# Designing a Nanobody for an ArnR1-like Protein

Our target is an ArnR1-like winged helix-turn-helix domain-containing protein from Myxococcia.

Target sequence: MAASVDDQTARKGILKQLARNAGSVHIRELHEFSTLRFSRGHQEFSALMEGLVADGLVLYDGQVFHLTEEGQAACGGMLM

Starting nanobody, numbered sequentially along the chain: EVQLVESGGGLVQAGGSLRLSCVASGITISRNLKAWYRQPPGNERDWVATIFRKHIHYADSVKGRFTVSRDNAKNTLYLQMNSLEPEDTATYYCWDFRNDIWGQGTLVTVSS

Predicted starting complex, target first:
């Protein structure tokens, strides 16, 4: 089992994953990514995603998390 | 013992207005991301709106007609529905992201 990853690293990983998928990932898939990559359960995942929403970097349309224009700009230096 | 309870549904004529309530217990209504969904008879559940802090987003089909708001003193989330159409007929649900819980729903029927 992977060791706990700090919030900044998990946050960047989530943004990078969204950028890799044309800016949009279904909540189920992103949750699974967070669990597998960062060992984060629902409580930690939801808190992290709420932080990204609060910062204006992502939005949630009821099924899919989308990068905003601000989120896309934040990811510009993270591509590959 | 976290619970969400919707109310305010009923029969209304097209063009009318209705305000739905979602009362929270065991959690604070404003603390976590909340959303409204609806399920039309015989159809899949559709997203209506999301609210978290100052961030509010609406489905295109309801934008300009529906408004989400909160009353923290009453621990209640509201959905104000104006200019109702028969296509808005559905059971309306509120949802809390952090706890992944749903209310029981409240039926809205819009007659032409």
């Amino acid at each position: 089992m992977a060791a706990s990853v700090d919030d900044q690293t998990a946050r960047k990983g989530i943004l990078k994953q969204l950028a890799r998928n044309a800016g949009s990932v279904h909540i189920r898939e992103l949750h699974e990514f967070s669990t597998l990559r960062f060992s984060r359960g629902h409580q930690e995942f939801s808190a992290l995603m709420e932080g990204l929403v609060a910062d204006g970097l992502v939005l949630y349309d009821g099924q899919v998390f989308h990068l905003t224009e601000e989120g896309q700009a934040a990811c510009g230096g993270m591509l590959m | 013992e976290v619970q969400l309870v919707e109310s305010g549904g009923g029969l209304v004529q097209a063009g009318g207005s209705l305000r739905l309530s979602c009362v929270a217990s065991g959690i604070t209504i404003s603390r976590n991301l909340k959303a409204w969904y609806r399920q039309p008879p015989g159809n899949e559940r559709d997203w209506v709106a999301t609210i978290f802090r100052k961030h509010i987003h609406y489905a295109d089909s309801v934008k300009g007609r529906f408004t989400v708001s909160r009353d923290n003193a009453k621990n209640t989330l509201y959905l104000q529905m104006n200019s109702l159409e028969p296509e808005d007929t559905a059971t309306y649900y509120c949802w809390d992201f952090r706890n992944d819980i749903w209310g029981q729903g409240t039926l809205v029927t819009v007659s032409s």

Every structure and binding outcome here is a computed prediction, not a measurement.

## Design 1

F52R + D100G: predicted binding deteriorates sharply versus the starting nanobody. Look first at the binder's Phe52, in CDR2, which rests against the target's Glu50, Val53 and Ala54. Arginine may suit that partly nonpolar helix surface poorly. But Asp100, in CDR3, which grazes the target's His42, also changes, and the model cannot place this variant reliably, so the cause stays open.

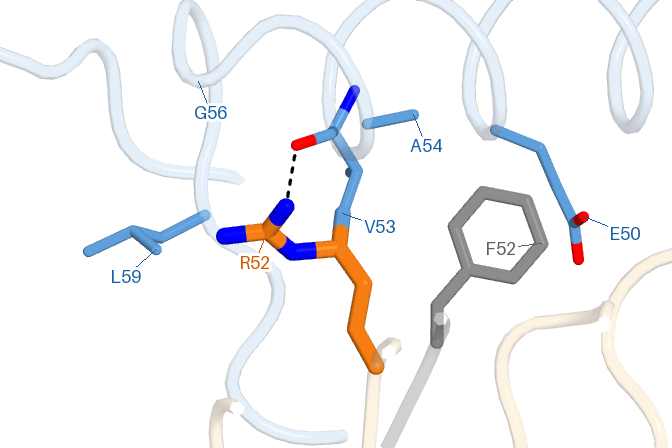
F52R beside the target's Glu50, Val53 and Ala54, with the old side chain gray, the new one orange and target residues blue. Each close-up shows one of several predicted models, with close polar atoms joined by dashes; the description keeps to bonds found in a majority of the models.

## Design 2

The sequence containing W95V + F97R is predicted to bind far more loosely than the starting nanobody. In CDR3, Trp95 lies against the target's Tyr60, while Phe97 reaches Ile27, His42, Phe45, Ser46, Met49, Glu50 and Phe65. No dependable complex emerges, plausibly because we shrink one side chain and push a charge into largely hydrophobic surroundings with the other.

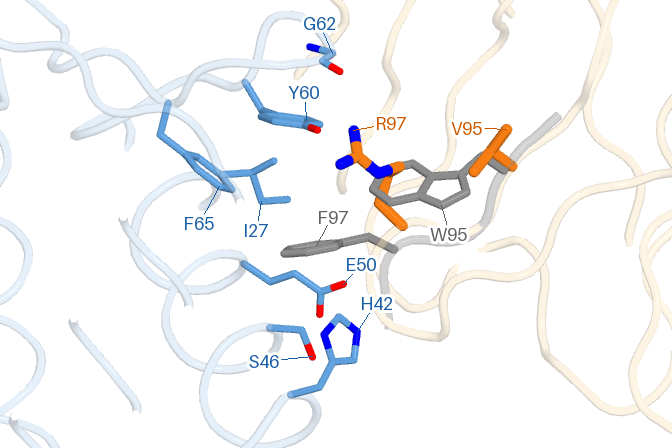
W95V + F97R overlaid on the earlier pose, near the target's Ile27, Tyr60 and Phe65.

## Design 3

For F52G + H55I, the predicted effect is strongly unfavorable, so the starting nanobody stays ahead. Both CDR2 residues originally cover the target's Val53 and Ala54, and His55 also hydrogen-bonds to their backbone. Glycine has no side chain to pack, and isoleucine's cannot hydrogen-bond. Either loss could explain why the binder's placement becomes uncertain.

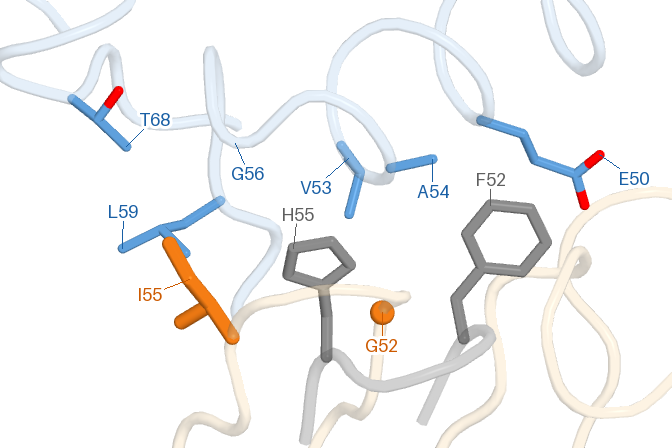
F52G + H55I with the target's Glu50, Val53 and Ala54.

## Design 4

With F52R + F97I, the modeled interaction is severely undermined relative to the start. We disturb both CDR2's contact with the target helix and CDR3's hydrophobic contact, and get no trustworthy arrangement. Isoleucine is nonpolar but branches close to the backbone, which may be awkward here. Since the earlier design with Arg52 also fared badly, we cannot single out Ile97.

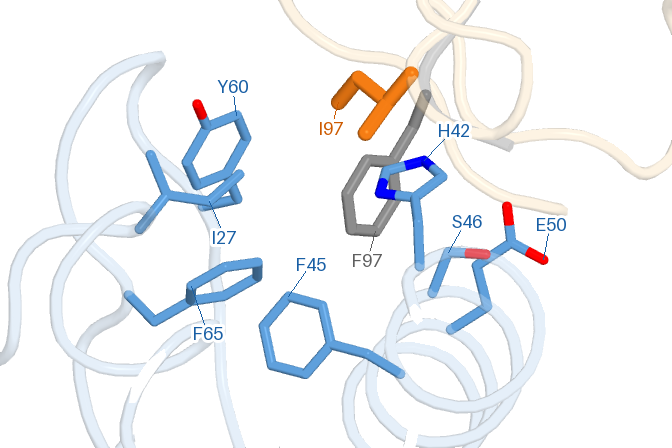
F97I overlaid on the earlier pose, among the target's Ile27, Phe45 and Phe65.

## Design 5

W95M + D100E: predicted binding holds about steady, and we keep the starting nanobody. Met95 gives up tryptophan's contact with the target's Tyr60, though the binder's Leu33 and Phe97 now lean on that ring. The longer Glu100 packs against the target's His42 and hydrogen-bonds to it. Meanwhile, Phe97 stops packing against His42 and Phe45, and the binder's Asn32 loses its hydrogen bond to the target's Glu50. Gains and losses seem to cancel.

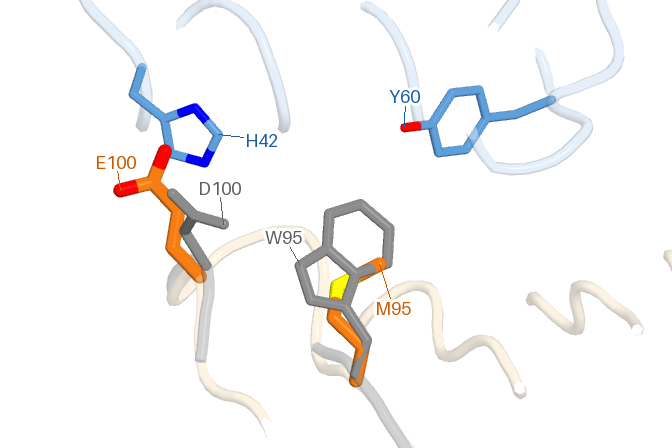
W95M + D100E with the target's His42 and Tyr60.

## Design 6

The sequence containing T50E is expected to bind much more loosely than the start. The binder's Thr50, in CDR2, hydrogen-bonds to the backbone of Tyr60 on a target strand. With glutamate, the model finds no convincing fit. This lone mutation suggests the site has little tolerance for a longer, negative side chain, perhaps because the target's acidic Asp61 is nearby.

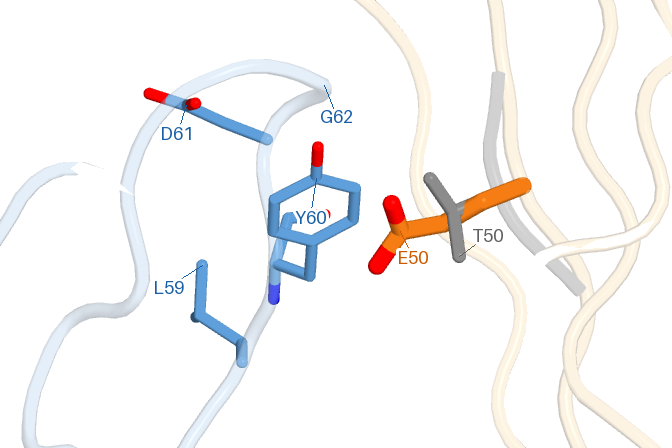
T50E overlaid on the earlier pose, beside the target's Leu59, Tyr60, Asp61 and Gly62.

## Design 7

For N32T + F97S, the computed verdict is strongly unfavorable compared with the start. Asn32, in CDR1, hydrogen-bonds to the target's Glu50, and the shorter threonine may not reach. Serine, small and polar, offers little to the hydrophobic residues around the binder's position 97. The resulting complex is too uncertain to tell us which matters more.

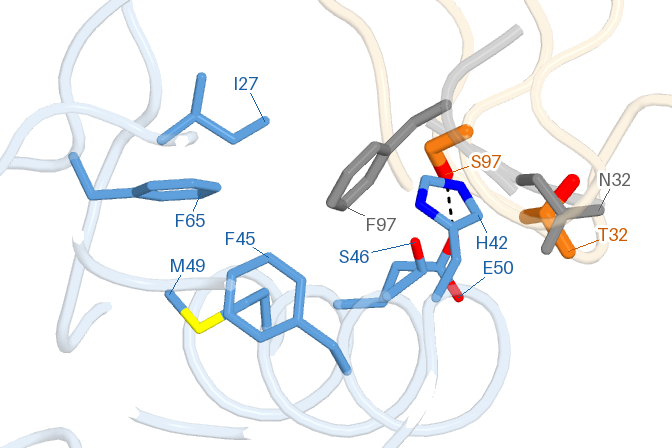
N32T + F97S with the target's Ile27, Phe45, Glu50 and Phe65.

## Design 8

With F52G + F97V, the predicted interaction is badly undermined, leaving the starting nanobody in front. We strip an aromatic ring from both CDR2 and CDR3, and the binder finds no clear resting place. Glycine presumably leaves the target's Val53 and Ala54 less covered, while valine may be too short to replace phenylalanine.

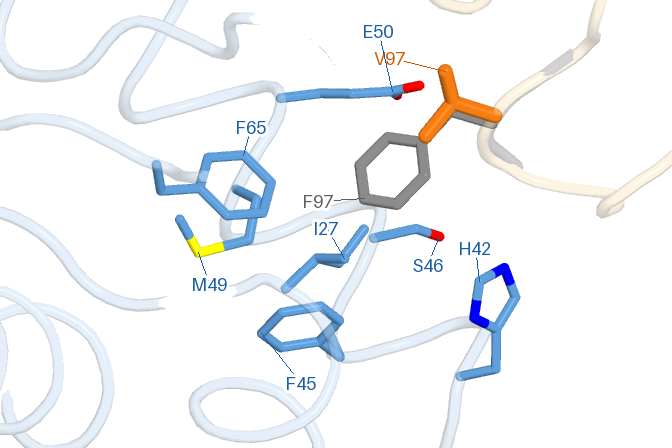
F97V overlaid on the earlier pose, near the target's Ile27, Met49 and Phe65.

## Design 9

F97L: predicted binding improves over the start, making this the best design so far. Leu97 keeps the backbone hydrogen bond to the target's His42, adds one to Ser46 and still packs against Ser46. Yet phenylalanine's broad hydrophobic contacts disappear. So do the hydrogen bonds from the binder's Asn32 to Glu50, and from its Arg98 to His42 and Ser46.

The contacts alone don't explain the gain. Perhaps leucine, nonpolar and branching farther out than valine or isoleucine, lets CDR3 sit more comfortably. We carry it forward.

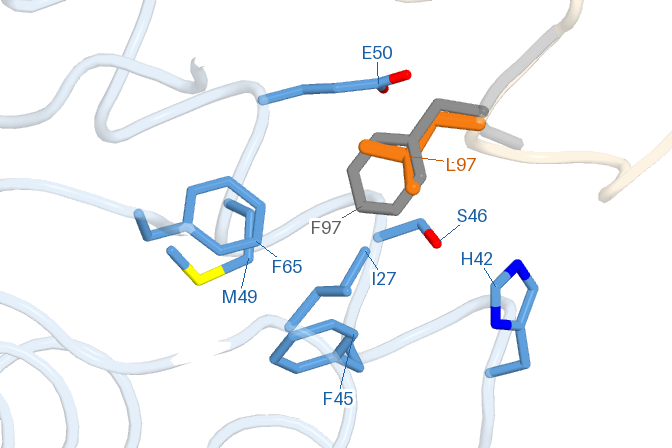
F97L among the target's Ile27, His42, Ser46 and Phe65.

## Design 10

The sequence containing R31A + F52L is predicted to bind more tightly than the best design so far, so we keep both mutations. Arg31, in CDR1, only brushes the target's Glu50, and alanine makes no lasting contact. Leu52 covers Glu50, Val53 and Ala54 as phenylalanine did, and the binder's Leu33 gains contact with the target's Tyr60. The fit may be snugger, though we cannot credit either mutation alone.

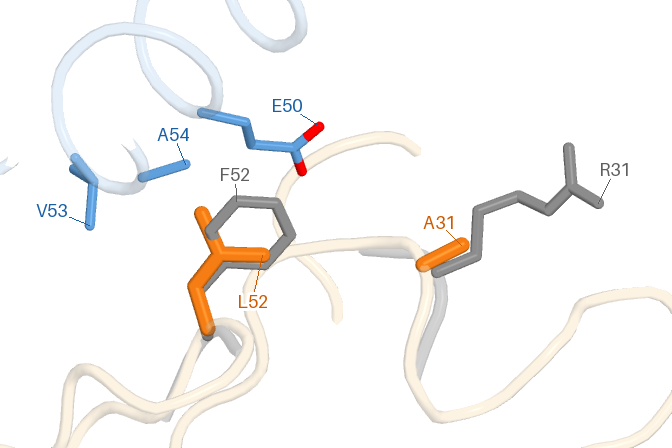
R31A + F52L beside the target's Glu50, Val53 and Ala54.

## Design 11

For N32H + R53K, the prediction is favorable, and this becomes the best design so far. The binder's position 32 only skims the target's Glu50, before and after. Likewise, in CDR2, lysine keeps arginine's positive charge and its faint contact with the target's Ala54. Both mutations stay, although the contacts offer no explanation.

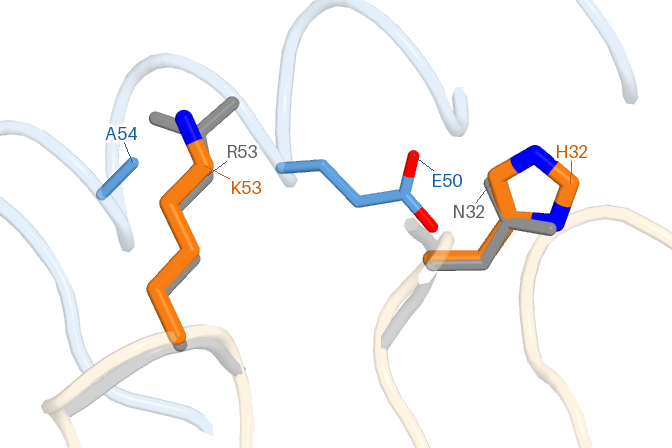
N32H + R53K near the target's Glu50 and Ala54.

## Design 12

With L52H + H57L, the modeled interaction is reinforced over the best design so far, and we adopt both. His52 preserves the packing against the target's Glu50, Val53 and Ala54 and adds a hydrogen bond to Glu50's backbone. Histidine can do both because its flat ring carries polar nitrogens. Farther along CDR2, Leu57 retains the contact with the target's Leu59, a natural nonpolar partner, and also reaches Asp61. Either mutation could contribute.

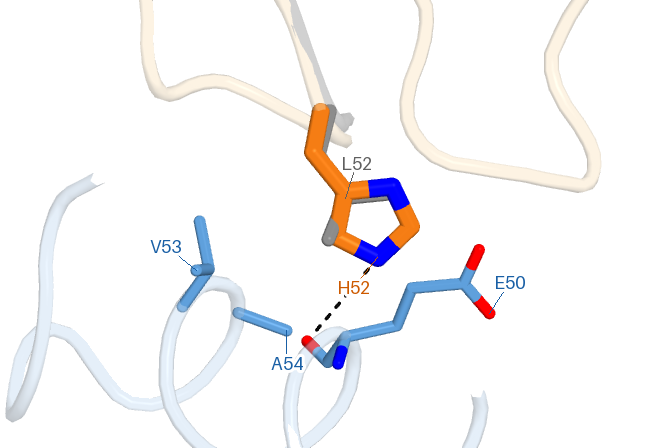
L52H against the target's Glu50, Val53 and Ala54.

## Design 13

L33P + L97F: predicted binding deteriorates steeply versus the best design so far. Leu33, in CDR1, packs against the target's Glu50 and Val53 and hydrogen-bonds to Glu50 through its backbone. Proline has no backbone NH to donate and constrains the loop. Phenylalanine reverses our earlier gain, but the starting nanobody accommodates it, so proline is the likelier reason we lose a credible complex.

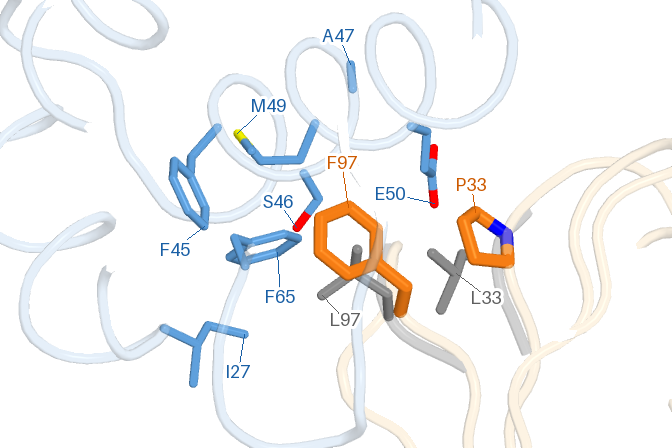
L33P + L97F overlaid on the earlier pose, near the target's Ser46, Met49 and Glu50.

## Design 14

The sequence containing L33F + D100N is expected to bind far more loosely than the best design so far. Phenylalanine puts a bulky ring where the binder's Leu33 meets the target helix. Asparagine removes the charge from the binder's Asp100, which by now rests against the target's His42. With no reliable structure, crowding and charge loss both remain possible causes.

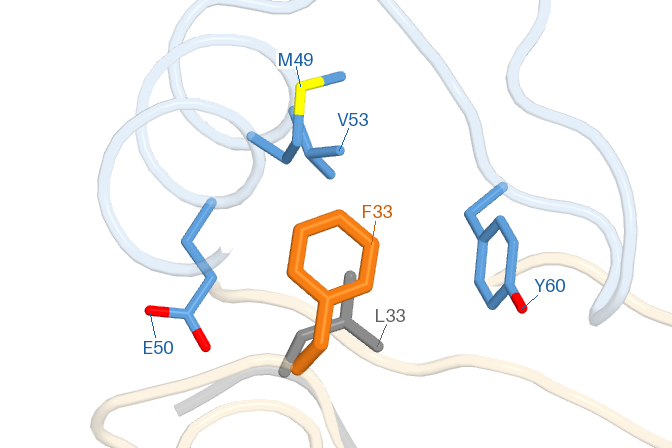
L33F overlaid on the earlier pose, beside the target's Glu50, Val53 and Tyr60.

## Design 15

For L97V + R98L, the computed call is strongly unfavorable against the best design so far. Arg98, in CDR3, lies along the target's Gln43, Ala47 and Glu50, makes a backbone hydrogen bond to Gln43 and forms a salt bridge with Glu50. Leucine cannot supply that charge, and valine may fall short of Leu97's packing against Ser46 and Glu50. Either could leave the binder's position so poorly defined.

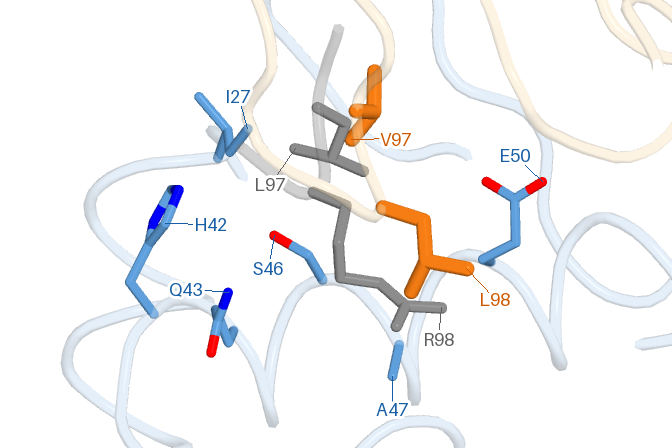
L97V + R98L with the target's Gln43, Ser46, Ala47 and Glu50.

## Design 16

With L33Y, the predicted interaction is severely undermined relative to the best design so far. Here we replace only the leucine that meets the target's Glu50 and Val53, and the model no longer settles on a complex. Together with the phenylalanine design, this suggests there is little room for an aromatic ring.

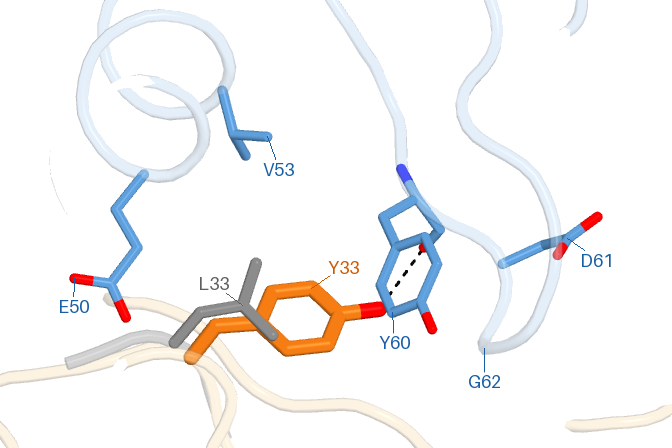
L33Y overlaid on the earlier pose, near the target's Glu50, Val53 and Tyr60.

## What the target wants

The best overall is design 12, which carries R31A, N32H, F52H, R53K, H57L and F97L. It is predicted to bind far better than the start, with a confidently modeled interface.

Final sequence: EVQLVESGGGLVQAGGSLRLSCVASGITISAHLKAWYRQPPGNERDWVATIHKKHILYADSVKGRFTVSRDNAKNTLYLQMNSLEPEDTATYYCWDLRNDIWGQGTLVTVSS

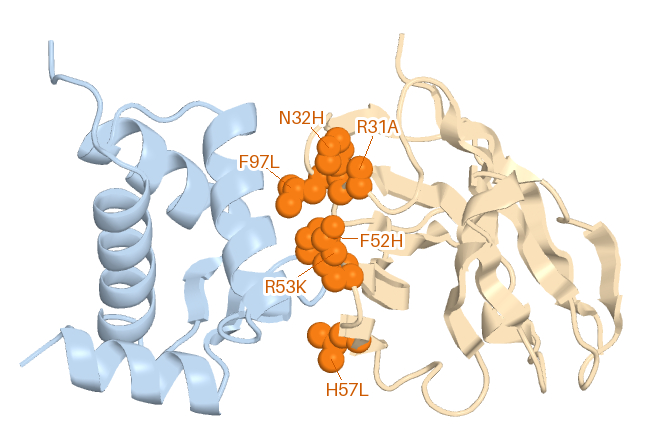
The final complex, with the target pale blue, the binder pale orange and side chains that differ from the start as orange spheres.

Around the target's Glu50, Val53 and Ala54, the predictions favor a binder with leucine at 33, positively charged arginine at 98, and histidines at 52 and 55 that both pack and hydrogen-bond to the backbone. Beside the target's His42 and Ser46, they prefer leucine to phenylalanine at binder position 97, with Asp100 resting on His42.

Along the target's Leu59 to Gly62, the favored binder has a small, polar Thr50 and nonpolar Leu57. Its framework residues Tyr37 and Trp47, never varied, supply aromatic packing. Trp95 meets the target's Tyr60 but appears replaceable, at least by methionine alongside Glu100.

The clearest things to avoid are glutamate at binder position 50 and tyrosine at 33. Evidence from paired mutations also cautions against proline or phenylalanine at 33, glycine or arginine at 52, isoleucine at 55, leucine at 98, and arginine, serine, valine or isoleucine at 97.